Side-chain changes in a minibinder against a phage-related protein from Xanthomonadaceae

An arginine on a loop, directly after a lysine, is the most distinctive residue of the site examined here. The target is a phage-related protein from Xanthomonadaceae, possibly a single domain of it, and the binder is an 87-residue minibinder. All structures and binding outcomes below are computed, and none has been measured.

Target sequence: MRLRLLTSGQWQVAALIDDRDRCEVLEALNALAANKQTEATAAGFRVWWEQIPAEGPRQLSDAVYHRVDAKNEIYEFCKRAHRVLCFEAGGRLIVCSHVMPKGTQKTPKKEVERAVKLKKEYERALVNGGVEIVEDDE

Starting binder sequence: GRAKLKFDEDIDEYRIVAYVKGEKNGEWIEEQKQGENVEVDVDGNNAIVTFDSSSLPPGDYYVVVELYDVDDPDDAIDSAFVKVRVR

A model of the two together, with the target as the first chain:
């Protein structure tokens, strides 16, 4: 499994690179950055990730970072009209599943299930073949 | 001390909450708050936060701004934070 490093700091934030060498999360963030109505939201996620304290993102306010599924430990970063679903992978690493619009107060179950699926795939990759973090982005 | 936090739109119409968090015993806790040591000025899309750095021990802090709709006091509609160093 290959992950693209999105932000480095005291904690690392990464997202899946698919079989076609594409990172859905990075592409979504770039699309937000290209639109004047959402560019500060895209920049804000990056700033937040660069500034996560050593104790972790749970030390941030609930308005920034909170749990959306207790059973599987799925979290989200929430800014304005967007959410980034993710999980804490250990070793001060956060793995992002996808970016979604905030349509309702609660994150839909289907979106949480998608993040859970990625987390299980990540855990299998650790056991079976390891995980590679790629820092190269254009 | 002073920090500038940018948002996607003019923030004049929102209820704004600002505070400063510092590290104490491995936890990040609120050290200063609006109405006491923290003042917030709005400049279009920007929140300009002034806080009392002279009363804080040297170290790293977070300046936090949360935006609320005036009709929904319980859920922030947006937030921003920036790390600042007190010398």
């Amino acid at each position: 499994m290959r992950l693209r490093l999105l932000t480095s700091g005291q904690w690392q934030v990464a997202a899946l690179i698919d079989d076609r060498d594409r990172c859905e999360v990075l592409e979504a963030l770039n699309a937000l950055a290209a639109n004047k109505q959402t560019e500060a939201t895209a920049a804000g996620f990056r700033v937040w990730w660069e500034q996560i304290p050593a104790e972790g993102p749970r030390q941030l306010s609930d308005a920034v970072y909170h749990r959306v599924d207790a059973k599987n430990e799925i979290y989200e970063f929430c800014k304005r009209a967007h959410r980034v679903l993710c999980f804490e992978a250990g070793g001060r690493l956060i793995v992002c599943s996808h970016v979604m619009p905030k349509g309702t107060q609660k994150t839909p179950k289907k979106e949480v299930e998608r993040a859970v699926k990625l987390k299980k795939e990540y855990e299998r990759a650790l056991v079976n073949g390891g995980v590679e973090i790629v820092e190269d982005d254009e | 001390g002073r920090a500038k936090l940018k948002f996607d739109e003019d923030i004049d119409e929102y209820r704004i909450v600002a505070y400063v968090k510092g590290e104490k015993n491995g936890e990040w806790i609120e050290e200063q708050k609006q109405g006491e040591n923290v003042e917030v000025d709005v400049d279009g899309n920007n929140a300009i936060v002034t806080f009392d750095s002279s009363s804080l021990p040297p170290g790293d802090y977070y300046v936090v701004v949360e935006l609320y709709d005036v009709d929904d006091p319980d859920d922030a509609i947006d937030s921003a934070f920036v790390k600042v160093r007190v010398r």

In the starting model, this arginine, target R80, is met by binder E9, Y14 and D78. The binder's seventh strand runs past target K79 and places F81 against target W48, Q51, L60 and V64. Binder K21 and W28 lie along the target loop that includes P53 and E55 and the adjoining Q59. Each step alters the working design, meaning the best one so far, and is compared with it. Changes always refer to binder residues.

Step 1. E9→D + S79→A. Binder E9, in a loop, forms a salt bridge with target R80, and S79, on strand 7, makes a backbone hydrogen bond to target K79. Predicted binding is stronger, and both changes are carried forward. The shorter D9 only grazes R80 in this model. A79 rests against target V64, its backbone now bonds to target W48, and binder D78 gains contact with K79. A small nonpolar side chain may suit the surface near V64 better than a hydroxyl, although neither change is tested alone.

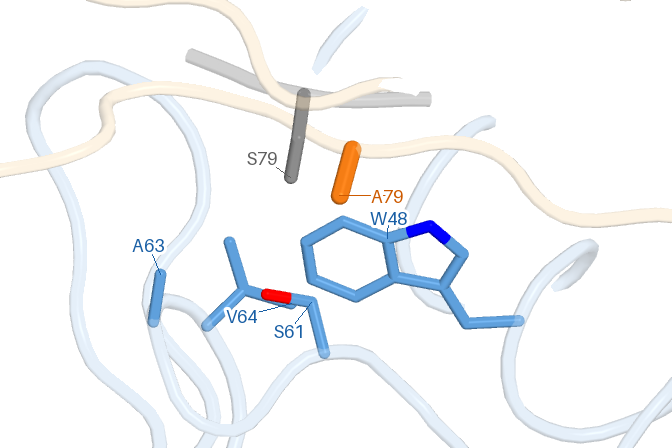
S79→A near target W48, S61, A63 and V64, with the old side chain in gray, the new one in orange and target residues in blue. Dashes in these pictures mark polar contacts in a single prediction; only those that persist from model to model count as bonds in the text.

Step 2. D8→S + E23→L. In the working design, loop residue D8 lies against target A40 and pairs with target K79, while E23, on strand 2, has no lasting contact. The modelled interaction gets stronger, and the pair joins the working design. S8 keeps the A40 contact without the salt bridge, and L23 settles against target E55. Binder W28 gains contact with target P53, and F81 exchanges target Q51 for S61. Since E23 sits near E55 in the starting model, relief of charge repulsion is a plausible contribution, but the credit cannot be divided.

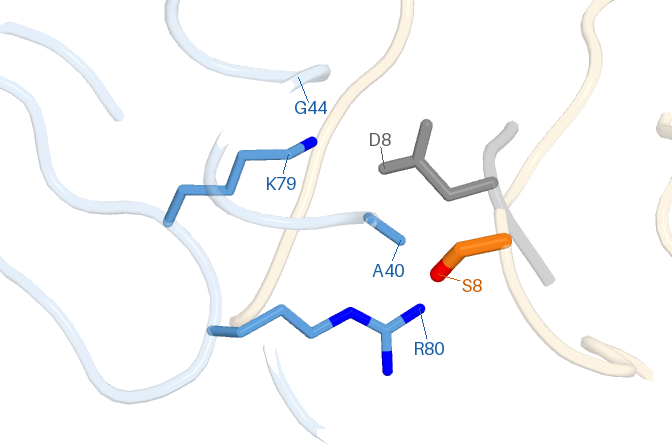
D8→S, shown with target A40, G44, K79 and R80.

Step 3. D75→T + I77→Q. Binder D75 sits in a loop against target Q105, and I77, on strand 7, shares a main-chain hydrogen bond with target R80. Together the changes are expected to hurt, and they are not kept. Q77 preserves the main-chain bond, while T75 merely brushes target K102. Farther away, the contacts of L23 with target E55, W28 with P53 and F81 with S61 disappear. Removing an acid near a target lysine may be unfavorable, but this step alone cannot separate the two changes.

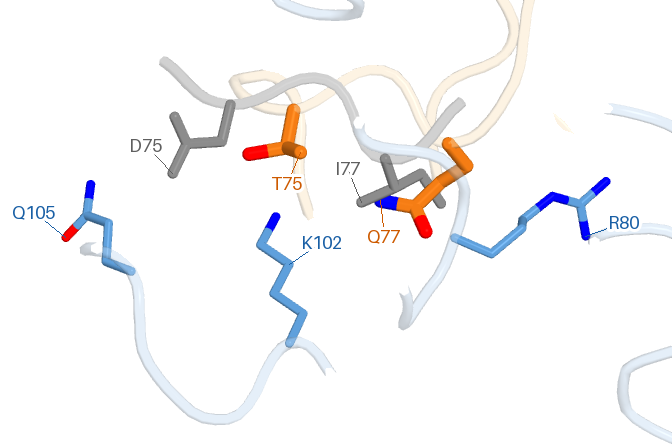
D75→T + I77→Q, shown with target R80, K102 and Q105.

Step 4. D78→A. Binder D78, on strand 7, lies against target K79 and R80 and forms salt bridges with both. Predicted binding is far weaker, so D78 stays. The variant cannot be placed on the target with confidence, which leaves no new contacts to interpret. Alanine removes both the negative charge and part of the side chain that meets this basic pair, and the loss of those interactions is the likely cause.

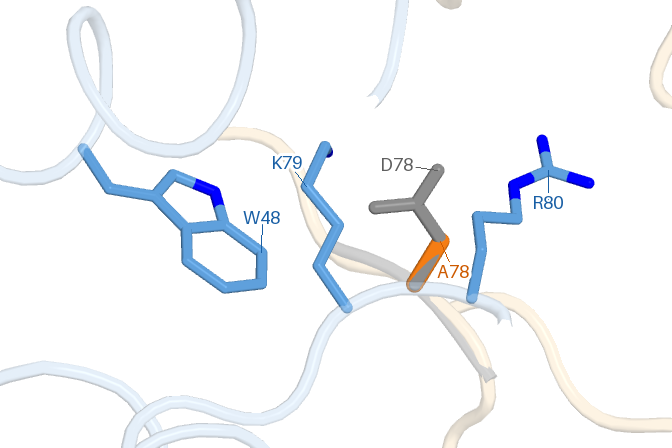
D78→A overlaid on the earlier design's pose, with target W48, K79 and R80.

Step 5. E66→N + V82→N. Binder E66, on strand 6, hydrogen-bonds to target S61, and V82, on strand 7, has only marginal contact with target Q51. The pair is predicted to weaken binding and is set aside. N66 still bonds to S61 and N82 still skims Q51, so the contacts do not explain the result. Asparagine generally favors strands less than valine does, and it lacks the charge and reach of glutamate. Either difference could matter.

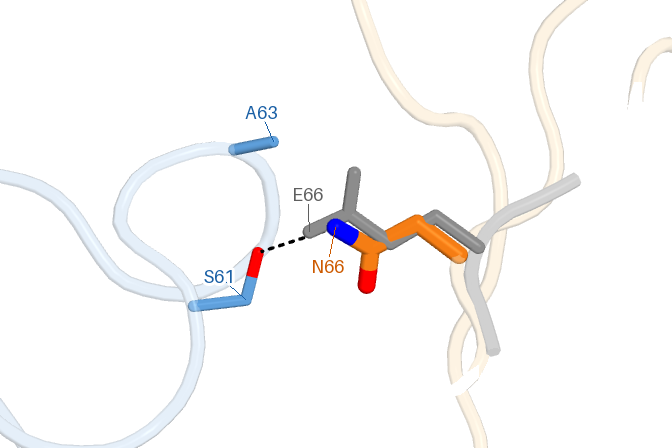
E66→N, shown with target S61 and A63.

Step 6. K21→L. From strand 2, binder K21 donates hydrogen bonds to the backbone of target Q59 and L60. The modelled interaction gets much weaker, and the working design retains the lysine. No reliable bound arrangement emerges for the variant. Backbone carbonyls need a donor, which the long lysine side chain can deliver and leucine cannot, so this probably removes an anchor for that edge of the interface.

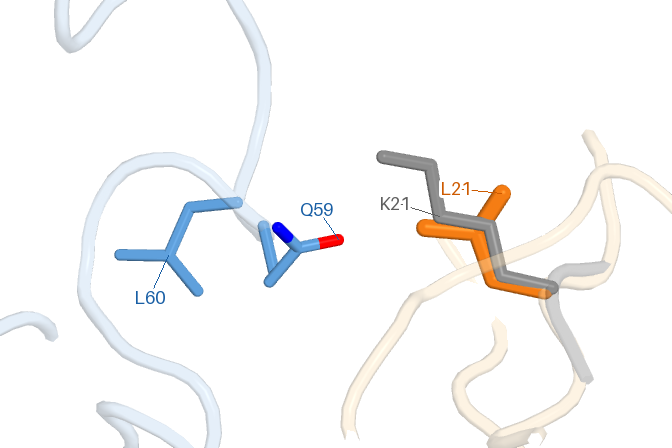
K21→L overlaid on the earlier design's pose, with target Q59 and L60.

Step 7. D78→Q. The aspartate in question is again the one that contacts and pairs with target K79 and R80. This change is expected to hurt severely and is discarded. As with alanine, the binder's position on the target becomes uncertain. Glutamine can form hydrogen bonds, but it is neutral and longer than aspartate. The two variants together suggest that polarity is not enough here and that the basic pair needs a carboxylate.

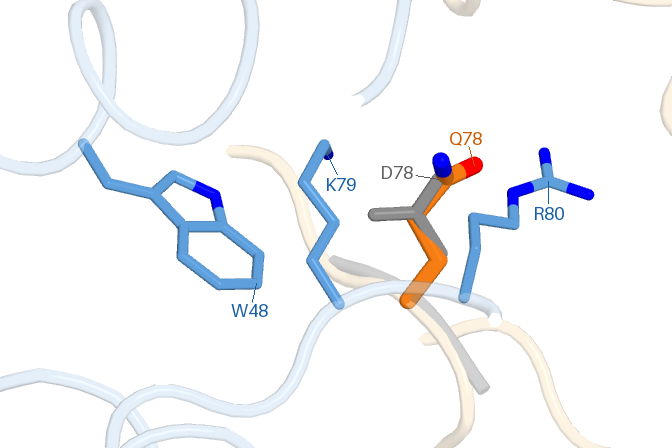
D78→Q overlaid on the earlier design's pose, with target W48, K79 and R80.

Step 8. F81→M. Binder F81, on strand 7, nestles among target W48, L60, S61 and V64, and its backbone bonds to target Q51. Predicted binding is weaker, and phenylalanine remains. M81 keeps the backbone bond and the contacts with W48, L60 and V64, but no longer reaches S61. A salt bridge appears between binder D75 and target K102 without making up the difference. A flat, rigid ring probably fills this largely hydrophobic patch better than a flexible chain.

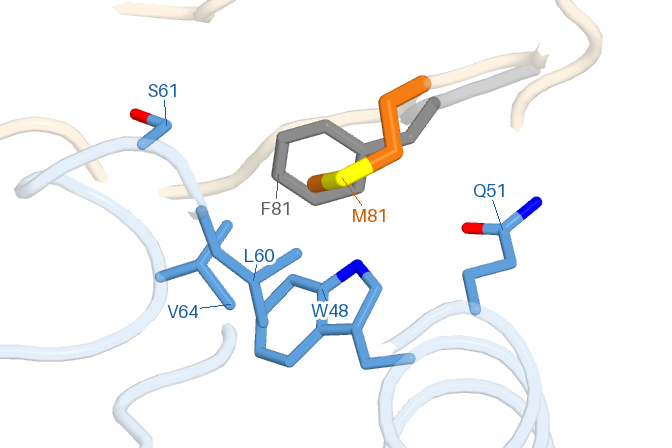
F81→M, shown with target W48, Q51, L60, S61 and V64.

Step 9. I77→T. Binder I77 engages target R80 through a hydrogen bond between the two main chains. The change is predicted to weaken binding, and the working design stands. T77 makes the same bond, as might be expected of an interaction that does not involve the side chain. The contacts offer no explanation for the difference.

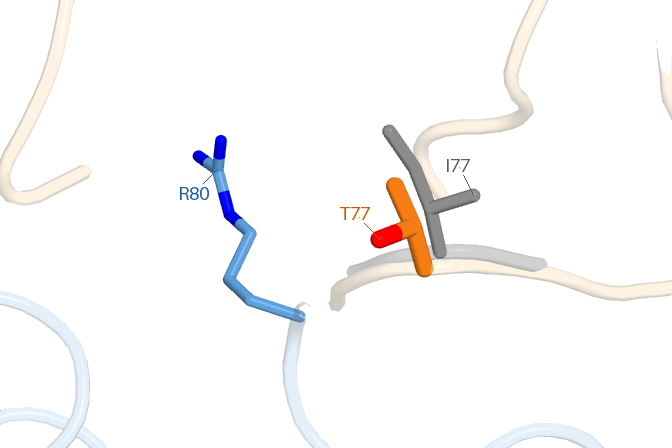
I77→T, shown with target R80.

Step 10. E66→A. The glutamate on binder strand 6 supplies a hydrogen bond to target S61. With this change the modelled interaction gets far weaker, so E66 is retained. The prediction gives no trustworthy placement of the binder. Alanine has no group that can bond to the serine hydroxyl, whereas asparagine in step 5 keeps that bond and accompanies a smaller predicted loss. A polar partner for S61 therefore seems important.

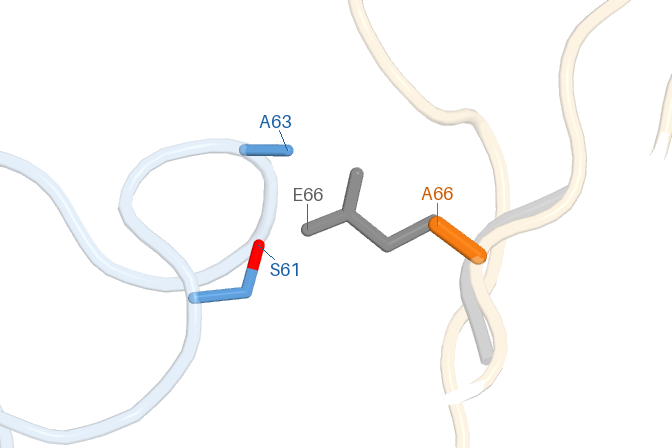
E66→A overlaid on the earlier design's pose, with target S61 and A63.

Step 11. E27→D + L67→V. Binder E27, on strand 3, just grazes target Q59, and L67, on strand 6, is similarly peripheral to target R80. Shortening both is expected to hurt, and neither change is adopted. D27 remains in light contact with Q59, while V67 has no persistent partner. Binder Y14 loses its hydrogen bond to R80 and F81 loses target S61, although D75 pairs with target K102. These indirect losses may reflect a small shift in how the binder sits, but they cannot be assigned to either change.

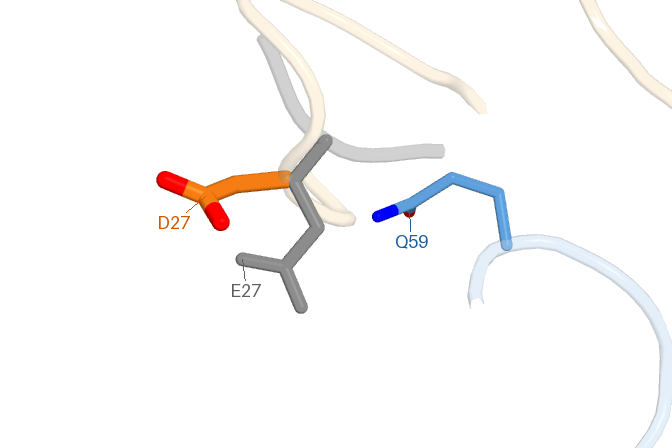
E27→D, shown with target Q59.

Step 12. W28→K. Binder W28, on strand 3, covers target P53, E55 and Q59, with a hydrogen bond to E55 and a backbone bond to Q59. Predicted binding is weaker, and the tryptophan stays. K28 holds no stable contact, even though its charge might have paired with E55. Binder Y62 gains target L60 and D75 gains a salt bridge to K102, but these do not compensate. The indole probably suits this loop because it offers a broad face and a hydrogen-bond donor at once.

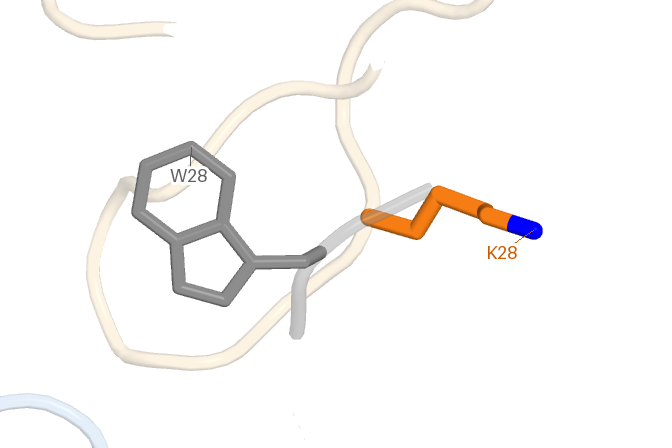
W28→K with the old binder overlaid on the new pose, where no target residue is close enough to be drawn.

Step 13. Y19→H + Y68→E. Binder Y19, on strand 2, and Y68, on strand 6, make only glancing contact with target S61 and A63, respectively. The pair is predicted to weaken binding greatly and is dropped. No dependable model of the complex results. Such light contacts do not account for so large an effect. One or both tyrosines may support the binder's sheet or position neighboring side chains.

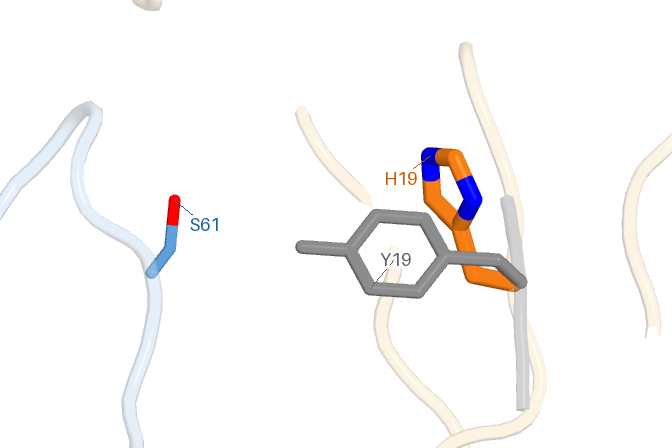
Y19→H overlaid on the earlier design's pose, with target S61.

Step 14. I77→Q. The isoleucine, whose main chain bonds to that of target R80, is now replaced without the D75 change of step 3. The modelled interaction gets stronger, and Q77 enters the working design. The main-chain bond persists, while binder D75 forms a salt bridge with target K102 and the backbone of A76 also bonds to K102. Unlike isoleucine and threonine, glutamine is not branched next to the backbone, which may let the adjoining loop settle toward K102. Because Q77 alone is predicted to help, the loss in step 3 points to D75→T, at least in that combination.

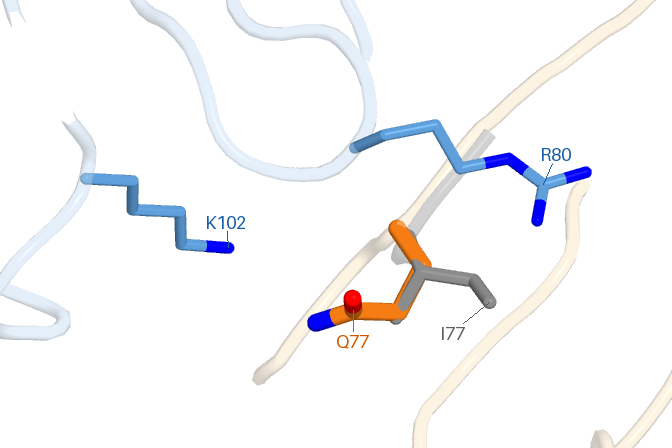
I77→Q, shown with target R80 and K102.

Step 15. D9→W + A79→I. In the working design, loop residue D9 has a salt bridge to target R80, and the backbone of A79, on strand 7, bonds to target W48. Predicted binding is much weaker, and both changes are rejected. The variant has no well-defined position on the target. Tryptophan removes a charge partner of R80, and isoleucine may crowd the space beside W48 and V64. Either or both could be responsible.

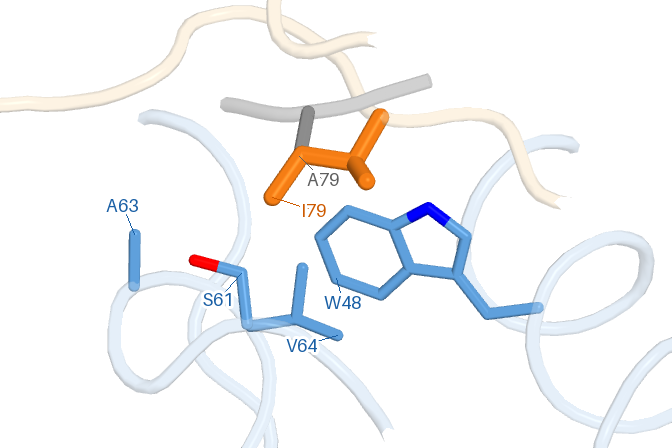
A79→I, shown with target W48, S61, A63 and V64.

Step 16. F7→L + D72→T. Both binder residues lie in loops at the rim of the interface, F7 brushing target R80 and D72 brushing target Q105. The changes are expected to hurt and are not carried forward. Neither new residue keeps a consistent contact. The D9 salt bridge to R80, the A76 backbone bond to K102 and the F81 contact with S61 are lost, while binder Y62 gains target P53. The original residues may help hold their loops in place, though their separate roles are unresolved.

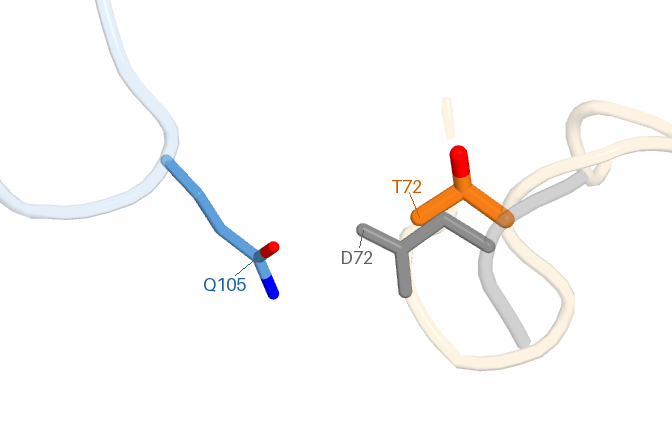
D72→T, shown with target Q105.

Step 17. E13→K. Binder E13 sits in a loop and has no sustained contact with the target. Reversing its charge is predicted to strengthen binding, and the change is kept. K13 has no sustained contact either, so the interface does not explain the gain. One possibility is that lysine eases repulsion within this acid-rich loop of the binder.

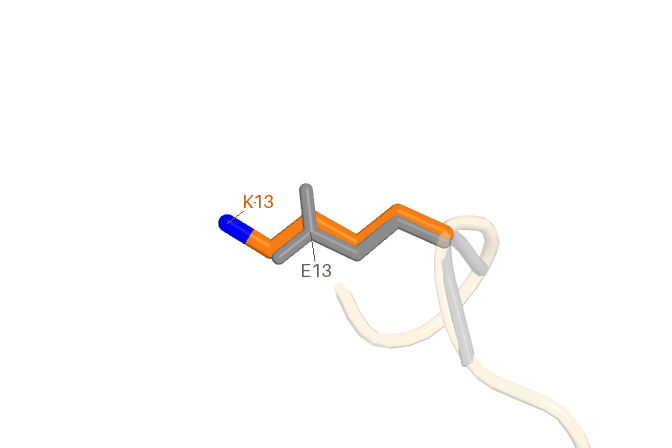
E13→K, with no target residue close enough to be drawn.

The best design overall is the one from step 17, which carries D8→S + E9→D + E13→K + E23→L + I77→Q + S79→A. Its predicted binding is far stronger than that of the starting design, and its interface is modelled with confidence.

Final binder sequence: GRAKLKFSDDIDKYRIVAYVKGLKNGEWIEEQKQGENVEVDVDGNNAIVTFDSSSLPPGDYYVVVELYDVDDPDDAQDAAFVKVRVR

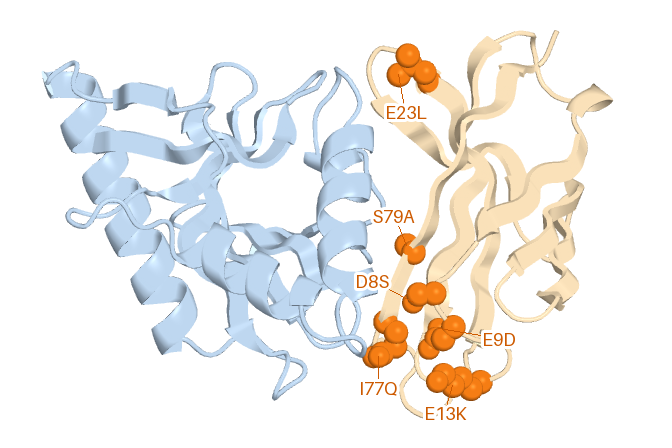
The whole final complex, with the target in pale blue, the binder in pale orange and side chains that differ from the start as orange spheres.

The predictions favor a binder that meets the target's basic residues with acids. Binder D78, between target K79 and R80, is the clearest requirement, with D9 and Y14 also engaging R80 and D75 pairing with K102. Equally prominent are a long donor, K21, for the target backbone at Q59, and a hydrogen-bonding partner, E66, for target S61. Aromatic rings are preferred at binder position 81, against target W48, L60 and V64, and at position 28, over target P53, E55 and Q59. Glutamine is favored over isoleucine or threonine at 77, and lysine over glutamate at 13. A small residue at 79 and leucine at 23, beside target E55, also appear suitable, though both are supported only by paired changes.

The predictions argue against neutralizing D78, stripping the polar groups from K21 or E66, replacing F81 or W28 with flexible chains, and adding bulk at 9 and 79 together. They also advise caution with lightly contacting residues such as the binder pairs Y19 and Y68, E27 and L67, and F7 and D72, which may help shape the interface from its edge.